The target is an N6 adenine-specific DNA methyltransferase N-terminal domain-containing protein.

Target sequence: MNHQALSSFIWSVADLLRGDYKQSEYGRVILPFTVLRRLDCVLESTKPAVLAEFEAKSRMGLNPEPFLLRVVGDTKFYNTSPLDLVKLLGDQDHIRQNLYAYIQAFSPAARDIFERFDFYTQVERLAKANLLYLWTTPRWGSSSRN

Starting minibinder: MFSRSQFDILKFILIVFREDASDDSGPDDENFRRRFDAAIDALDEADEGDEDDFDFLFEFAKGILKDFVGYKIFRRRRRRRRRRR

Structure prediction before any mutation:
């Protein structure tokens, strides 16, 4: 419901990118992370059930994927990482590797979407510019967590 | 080959951003809402498993999403400039 938080985030990141990126590049850089944040917010309500089911079925030696898709129902995708996006970005020394691992923890169809957005390319570019910290700012916070 | 799950996820992304376009009532915002709705409808009608359909619809959706992000940036900058006057 708090769509104003998304617009404020987009504007704040655009201001910070102004010195390092062309205006025509903002959509390419900002969009994959905005999508990632929105999907992470959506997953919040199903994550505990997903983690429990993933652990239970893996312990039994079963392929957990069909069971996880049933657990999430109408959401149609899941993430098996024990971290949410806020927690993984708070570990600033390992942001790059934690983001890669987080993407790999998505259900396969969702993971493919992020590959199609060139997510890894944008992570590397932001890392080289020392801008990955932007995703750890308080303005990134989602209203859905409240 | 693509599964319906990939179409569903792309559709979900479009729906989320379509709701962001509902925050304002200007003619540009209405135009973005119509563009999102057209892409969502096209995803609903697409043949499951047709790689060319998904590739086309993904690029179509990505274009709308990029334009919308740019619009939000430029619109906010215009509002700030006018306030300073």
């Amino acid at each position: 419901m708090n769509h104003q938080a998304l617009s404020s985030f987009i504007w704040s990141v655009a201001d910070l990118l102004r010195g390092d990126y062309k205006q025509s590049e903002y959509g390419r850089v900002i969009l994959p992370f905005t999508v990632l944040r929105r999907l992470d917010c959506v997953l919040e309500s199903t994550k505990p059930a997903v983690l429990a089911e993933f652990e239970a079925k893996s312990r039994m030696g079963l392929n957990p994927e069909p069971f996880l898709l049933r657990v999430v129902g109408d959401t149609k995708f899941y993430n098996t990482s024990p971290l949410d996006l806020v927690k993984l970005l708070g570990d600033q020394d390992h942001i790059r590797q934690n983001l890669y691992a987080y993407i790999q923890a998505f259900s396969p169809a969702a993971r493919d979407i992020f590959e199609r957005f060139d997510f890894y390319t944008q992570v590397e570019r932001l890392a080289k510019a020392n801008l990955l910290y932007l995703w750890t700012t308080p303005r990134w916070g989602s209203s859905s967590r409240n | 080959m693509f599964s319906r799950s990939q179409f569903d996820i792309l559709k979900f992304i479009l729906i989320v951003f379509r709701e962001d376009a509902s925050d304002d009532s200007g003619p540009d915002d209405e135009n973005f809402r119509r563009r999102f709705d057209a892409a969502i409808d096209a995803l609903d009608e697409a043949d499951e498993g047709d790689e060319d359909d998904f590739d086309f619809l993904f690029e179509f959706a990505k274009g709308i999403l990029k334009d919308f992000v740019g619009y939000k940036i430029f619109r906010r900058r215009r509002r700030r400039r006018r306030r300073r006057r």

The structures and binding effects described here may be plausible, but all of them are computed rather than measured.

The first design combines E19S and V69I, and predicted affinity is about the same as at the start. In the binder's first helix, Glu19 rests against the target's His3, which the shorter serine only grazes. In the third helix, Val69 touches the target's Ile10, whereas isoleucine lies against Gly27, Ile30 and Leu31. A small loss could be offsetting a small gain, or neither mutation may matter much. The starting design stays.

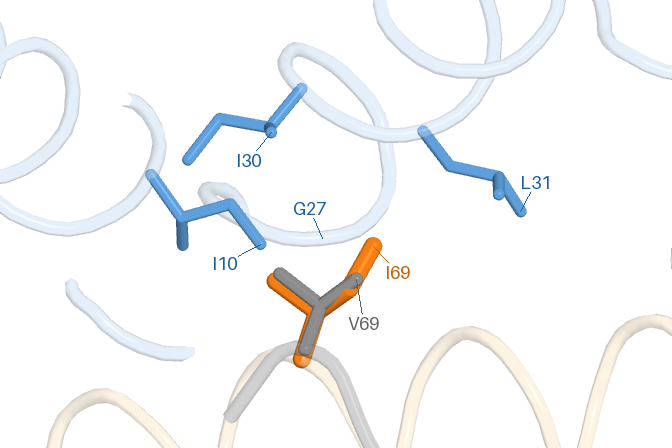
V69I near the target's Ile10, Gly27, Ile30 and Leu31, with the old side chain in gray, the new one in orange and target residues in blue. Here and below, any dashes link polar atoms that lie close in one sampled model; the description keeps to bonds found in a majority of the models.

Pairing F2K with F58I also leaves predicted affinity essentially unchanged. The binder's Phe2, in a loop, only brushes the target's Arg116, and lysine there makes no lasting contact. Phe58, in the third helix, covers the target's Arg116 and Phe117, while isoleucine keeps only Arg116. Elsewhere, the binder's Phe12 and Phe17 pick up the target's Phe77 and Arg38, respectively, and its Lys62 hydrogen-bonds to the Arg116 backbone, which may make up the difference. Neither mutation is kept.

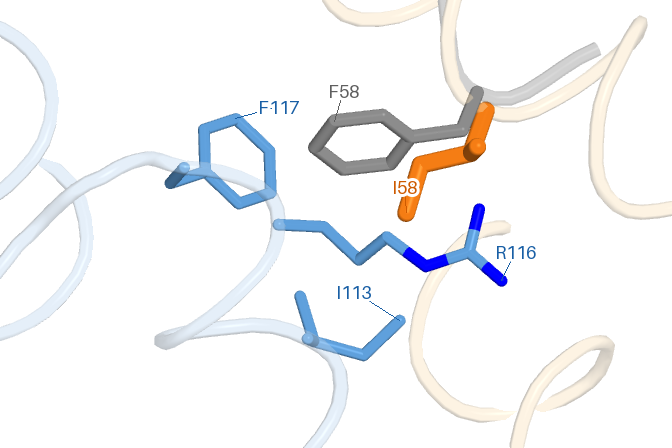
F58I shown with the target's Ile113, Arg116 and Phe117.

F17I, again on the starting design, is predicted to destabilize the complex severely. The binder's Phe17 sits in the first helix and presses on the target's Thr34. With isoleucine, no reliable binding pose emerges, so there are no new contacts to compare. Both side chains are hydrophobic, which suggests that this spot needs the reach or flat shape of the ring as well.

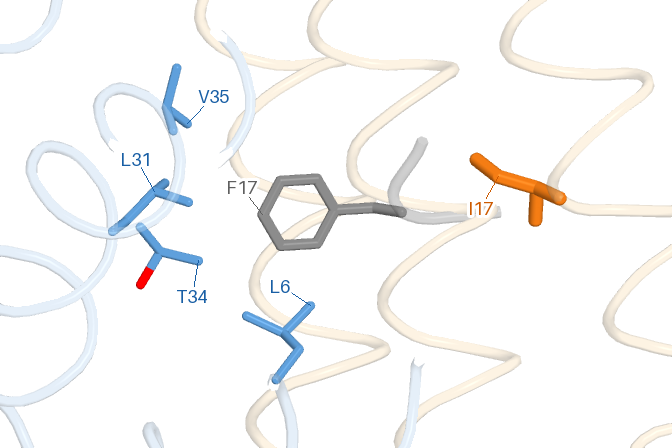
F17I laid onto the earlier design's pose, with the target's Leu6, Leu31, Thr34 and Val35.

With V69I alone, the design is level with the start by the score. Isoleucine keeps valine's contact with the target's Ile10 and adds Ile30 and Leu31. The extra methyl group fits this nonpolar patch, but touching more residues brings no predicted benefit, so Val69 stays. The result also suggests that E19S was close to neutral in the first design.

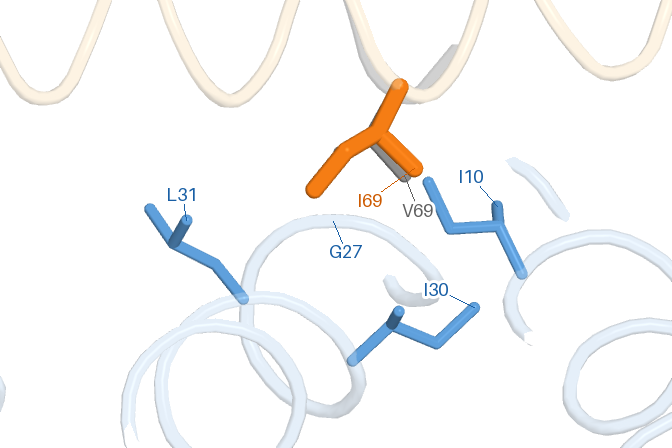
V69I alone, among the target's Ile10, Gly27, Ile30 and Leu31.

G70H gives a higher predicted affinity. The binder's Gly70, in the third helix, has no persistent contact with the target, while histidine reaches just far enough to brush the target's Gln23, Ser24 and Gly27. The binder's Phe58 also gains a contact with the target's Ile113. Such light touches hardly explain the improvement on their own, and replacing a flexible glycine may also steady the helix. This becomes the best design so far.

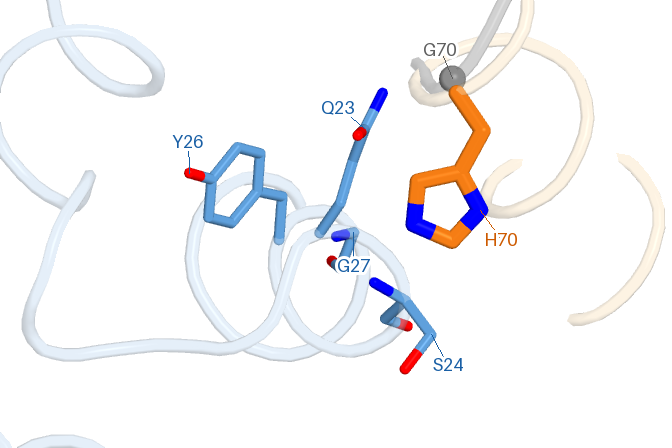
G70H beside the target's Gln23, Ser24, Tyr26 and Gly27.

Adding F17R to that design makes predicted affinity fall sharply. In the best design so far, the binder's Phe17 nestles among the target's Leu6, Leu31 and Thr34, and the arginine variant cannot be placed on the target with confidence. Arginine has length, but it would bring a charge into largely nonpolar surroundings. Together with F17I, this points to a need for both hydrophobicity and the right shape, so Phe17 stays.

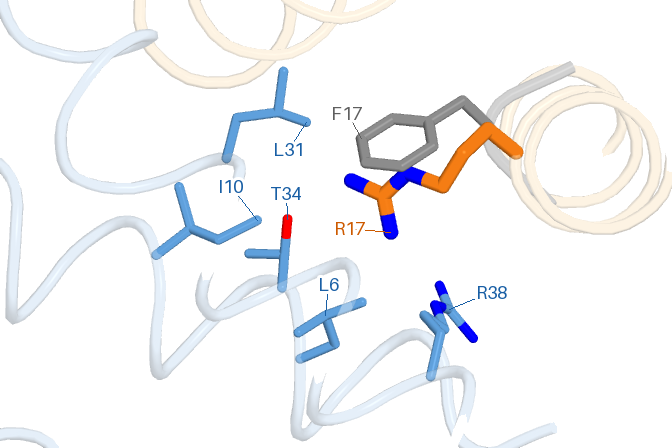
F17R with the target's Leu6, Ile10, Leu31, Thr34 and Arg38.

The next design carries K62R and R84Y, and it is neither superior nor inferior by the score. The binder's Lys62, in the third helix, leans on the target's Phe117, and arginine does the same, as one might expect of another long, positive side chain. Position 84, in the binder's tail, has no stable target contact as either arginine or tyrosine. Both mutations are dropped.

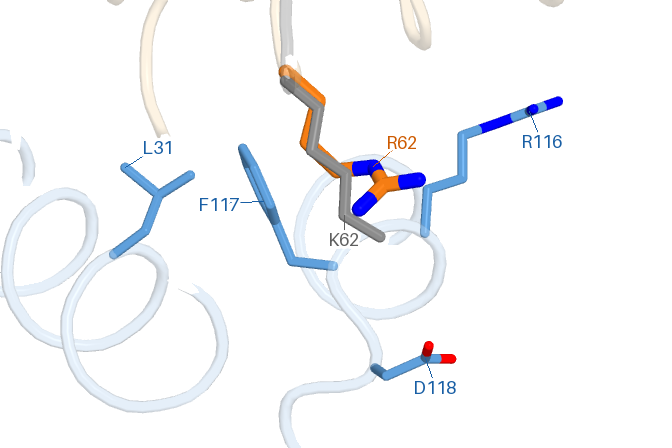
K62R near the target's Leu31, Arg116, Phe117 and Asp118.

Q6Y together with R76W makes no real difference to predicted affinity. The binder's Gln6, in the first helix, touches the target's Ala109 and hydrogen-bonds to Asp112. Tyrosine preserves both interactions and also lies along Asp112 and Ile113. In the third helix, tryptophan takes over Arg76's contact with the target's Trp11. Meanwhile the binder's Phe58 loses Ile113, so the added aromatic surface may simply trade one contact for another. The G70H design remains the best so far.

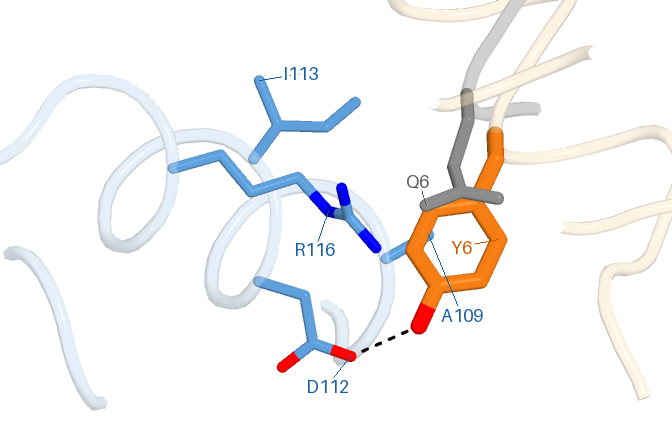
Q6Y with the target's Ala109, Asp112, Ile113 and Arg116.

With L65E, the design is far inferior by the score. The binder's Leu65, in the third helix, meets the target's Leu31 in a simple hydrophobic pairing, and the glutamate variant yields no trustworthy pose. The likely reason is the cost of pulling a carboxylate out of water and setting it against a leucine, which offers it no polar partner. Leu65 is retained.

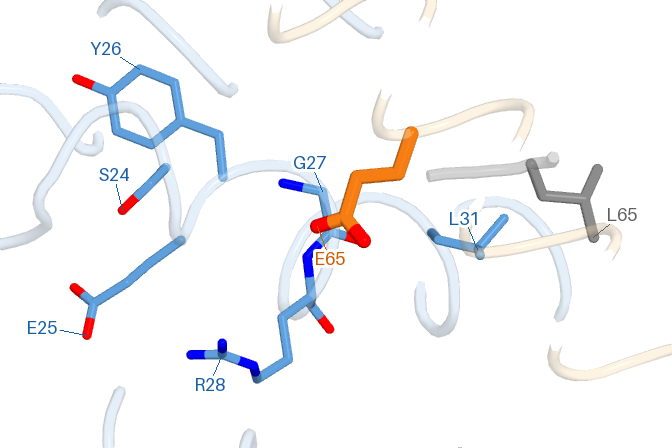
L65E laid onto the earlier design's pose, with the target's Ser24, Glu25, Tyr26, Gly27, Arg28 and Leu31.

Predicted affinity holds steady with H70L. The binder's His70 skims the target's Gln23, Ser24 and Gly27, and leucine makes similarly faint contact with Gln23, Tyr26 and Gly27. The binder's Phe17 also loses touch with the target's Leu6. Since leucine does about as well, the advantage over glycine probably does not depend on histidine's polar ring. His70 is kept.

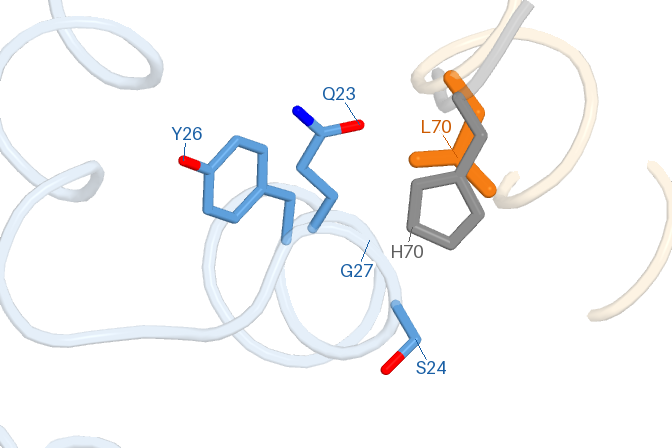
H70L next to the target's Gln23, Ser24, Tyr26 and Gly27.

F54E is predicted to destabilize the complex. The binder's Phe54, in the third helix, lies across the target's Ile113 and Arg116. Glutamate might seem a natural partner for that arginine, yet it forms no lasting target contact. The binder's Lys62 gains a hydrogen bond to the Arg116 backbone, while its Phe17 loses the target's Leu6. The ring's cover over Ile113 and the arginine side chain appears to be worth more than a nearby opposite charge, and Phe54 stays.

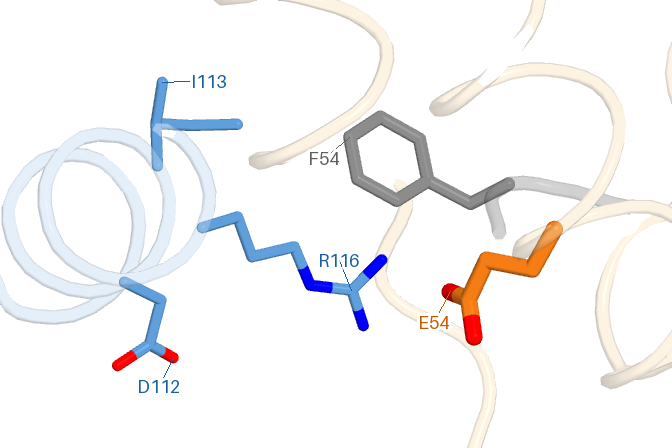
F54E with the target's Asp112, Ile113 and Arg116.

When Q6W and D8K are made together in the first helix, predicted affinity decreases steeply. Beforehand, the binder's Gln6 contacts the target's Ala109 and Asp112, and its Asp8 sits against the target's Lys76. Afterward, there is no dependable pose to inspect. Tryptophan may be too bulky where tyrosine was tolerated, or the new lysine may be repelled by Lys76. The two effects cannot be separated, and neither mutation is carried forward.

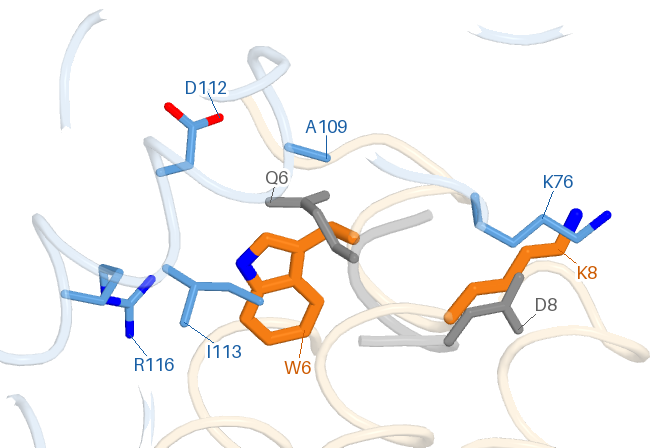
Q6W and D8K with the target's Lys76, Ala109, Asp112, Ile113 and Arg116.

Combining D8Y and I13F, also in the first helix, gives a much lower predicted affinity. The original Asp8 and Ile13 touch the target's Lys76 and Val35, respectively, and the variant has no convincing bound arrangement. Phenylalanine could crowd Val35, and tyrosine removes a negative charge beside Lys76. Both designs that replace Asp8 fare badly, but each has a second mutation, so its importance is unproven. The best design so far is unchanged.

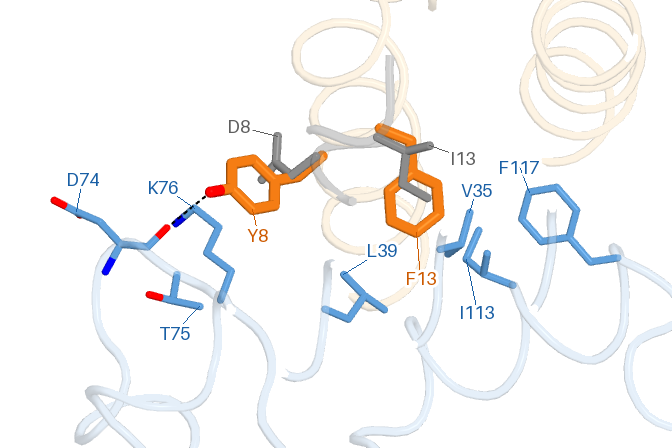
I13F and D8Y with the target's Val35, Leu39, Asp74, Thr75, Lys76, Ile113 and Phe117.

The design with F58D and R77Q, both in the third helix, is markedly inferior by the score. The binder's Phe58 spans the target's Ile113, Arg116 and Phe117, whereas aspartate keeps only Arg116, now with a salt bridge. Glutamine at 77 removes a positive charge close to the target's Arg18 and touches Trp11, and the binder's Lys62 hydrogen-bonds to the Arg116 backbone. Those changes look helpful, so the loss of a hydrophobic side chain at 58, where isoleucine was tolerated, is the likelier cause, though it is not tested alone. Both mutations are discarded.

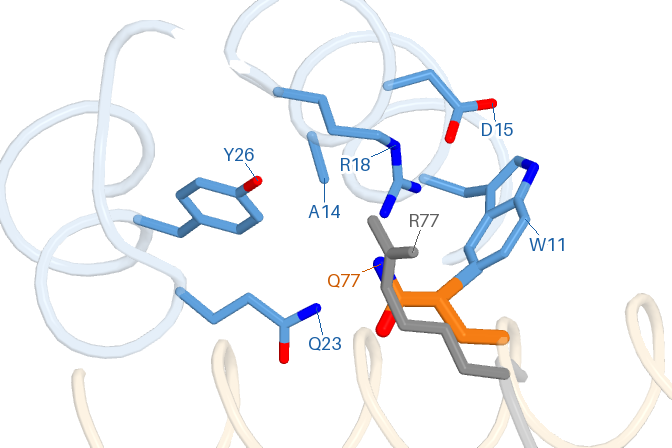
R77Q with the target's Trp11, Ala14, Asp15, Arg18, Gln23 and Tyr26.

D20E and K66M together are predicted to stabilize the complex substantially. In the first helix, the binder's Asp20 touches only the target's Leu6. Glutamate, one methylene longer, also reaches His3 and hydrogen-bonds to Ser7. In the third helix, Lys66 contacts the target's Leu31, while methionine spreads over Gly27, Arg28 and Leu31. An uncharged, flexible chain plausibly suits a spot that is both hydrophobic and next to an arginine. The binder's Ile9 loses the target's Ile113, evidently at a tolerable cost. Either mutation or both could be responsible, and the pair joins G70H in the best design so far.

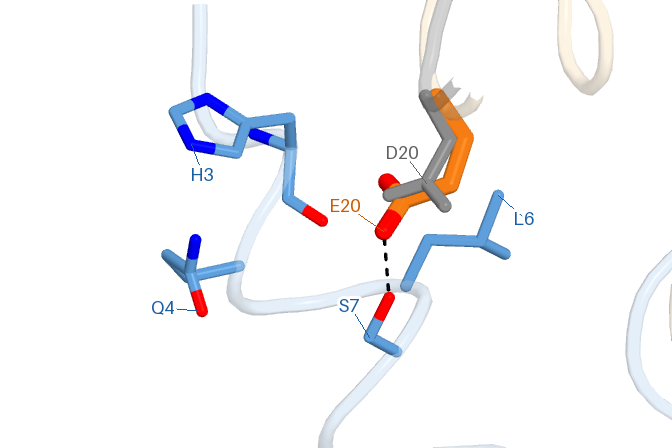
D20E with the target's His3, Gln4, Leu6 and Ser7.

On this new background, H70V lowers predicted affinity. The binder's His70 now rests on the target's Gly27 and hydrogen-bonds to its backbone. Valine makes no sustained contact, and the binder's Ile73 loses the target's Ile30. Histidine and leucine both reach the target from this position, while glycine and valine do not, so length may be what counts. Valine and glycine are also less favorable in helices. His70 stays.

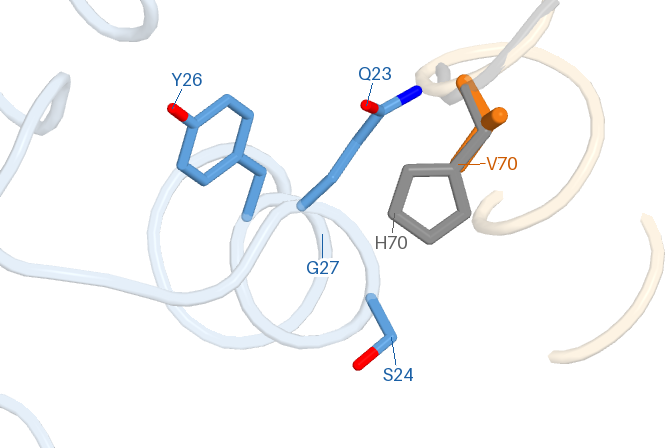
H70V near the target's Gln23, Ser24, Tyr26 and Gly27.

The best design overall carries D20E, K66M and G70H. Its predicted affinity is far higher than the starting design's, and its interface is modelled with confidence.

Final sequence: MFSRSQFDILKFILIVFREEASDDSGPDDENFRRRFDAAIDALDEADEGDEDDFDFLFEFAKGILMDFVHYKIFRRRRRRRRRRR

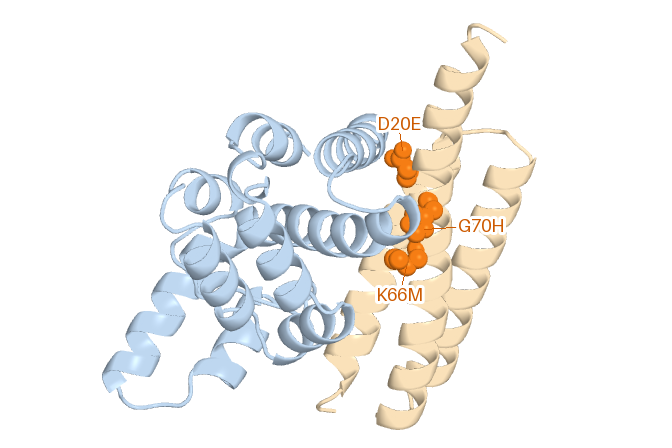
The final complex, with the target in pale blue, the binder in pale orange and the side chains that differ from the start as orange spheres.

For this target, the predictions favor a hydrophobic face formed by the binder's first and third helices. The clearest preferences are phenylalanine at binder position 17, against the target's Leu31 and Thr34, and a nonpolar side chain such as leucine at 65, also against Leu31. The target's Ile113, Arg116 and Phe117 appear to want hydrophobic cover from binder positions 54 and 58, which phenylalanine supplies. The binder's Ile9, Phe12, Ile13, Val16 and Ile73 complete the modelled face, though none is tested alone.

Around that core, the predictions favor a side chain at binder position 70 long enough to reach the target's Gly27, with histidine retained. They also favor the combination of Glu20, hydrogen-bonded to the target's Ser7, and Met66, beside its Arg28 and Leu31. Keeping the binder's Asp8 next to the target's Lys76 is the cautious choice.

They argue against charges at binder positions 17, 54 and 65, and probably 58, even when an opposite charge lies nearby. Isoleucine at 17 and valine at 70 are also disfavored, and bulky rings such as tryptophan at 6 or phenylalanine at 13 are suspect.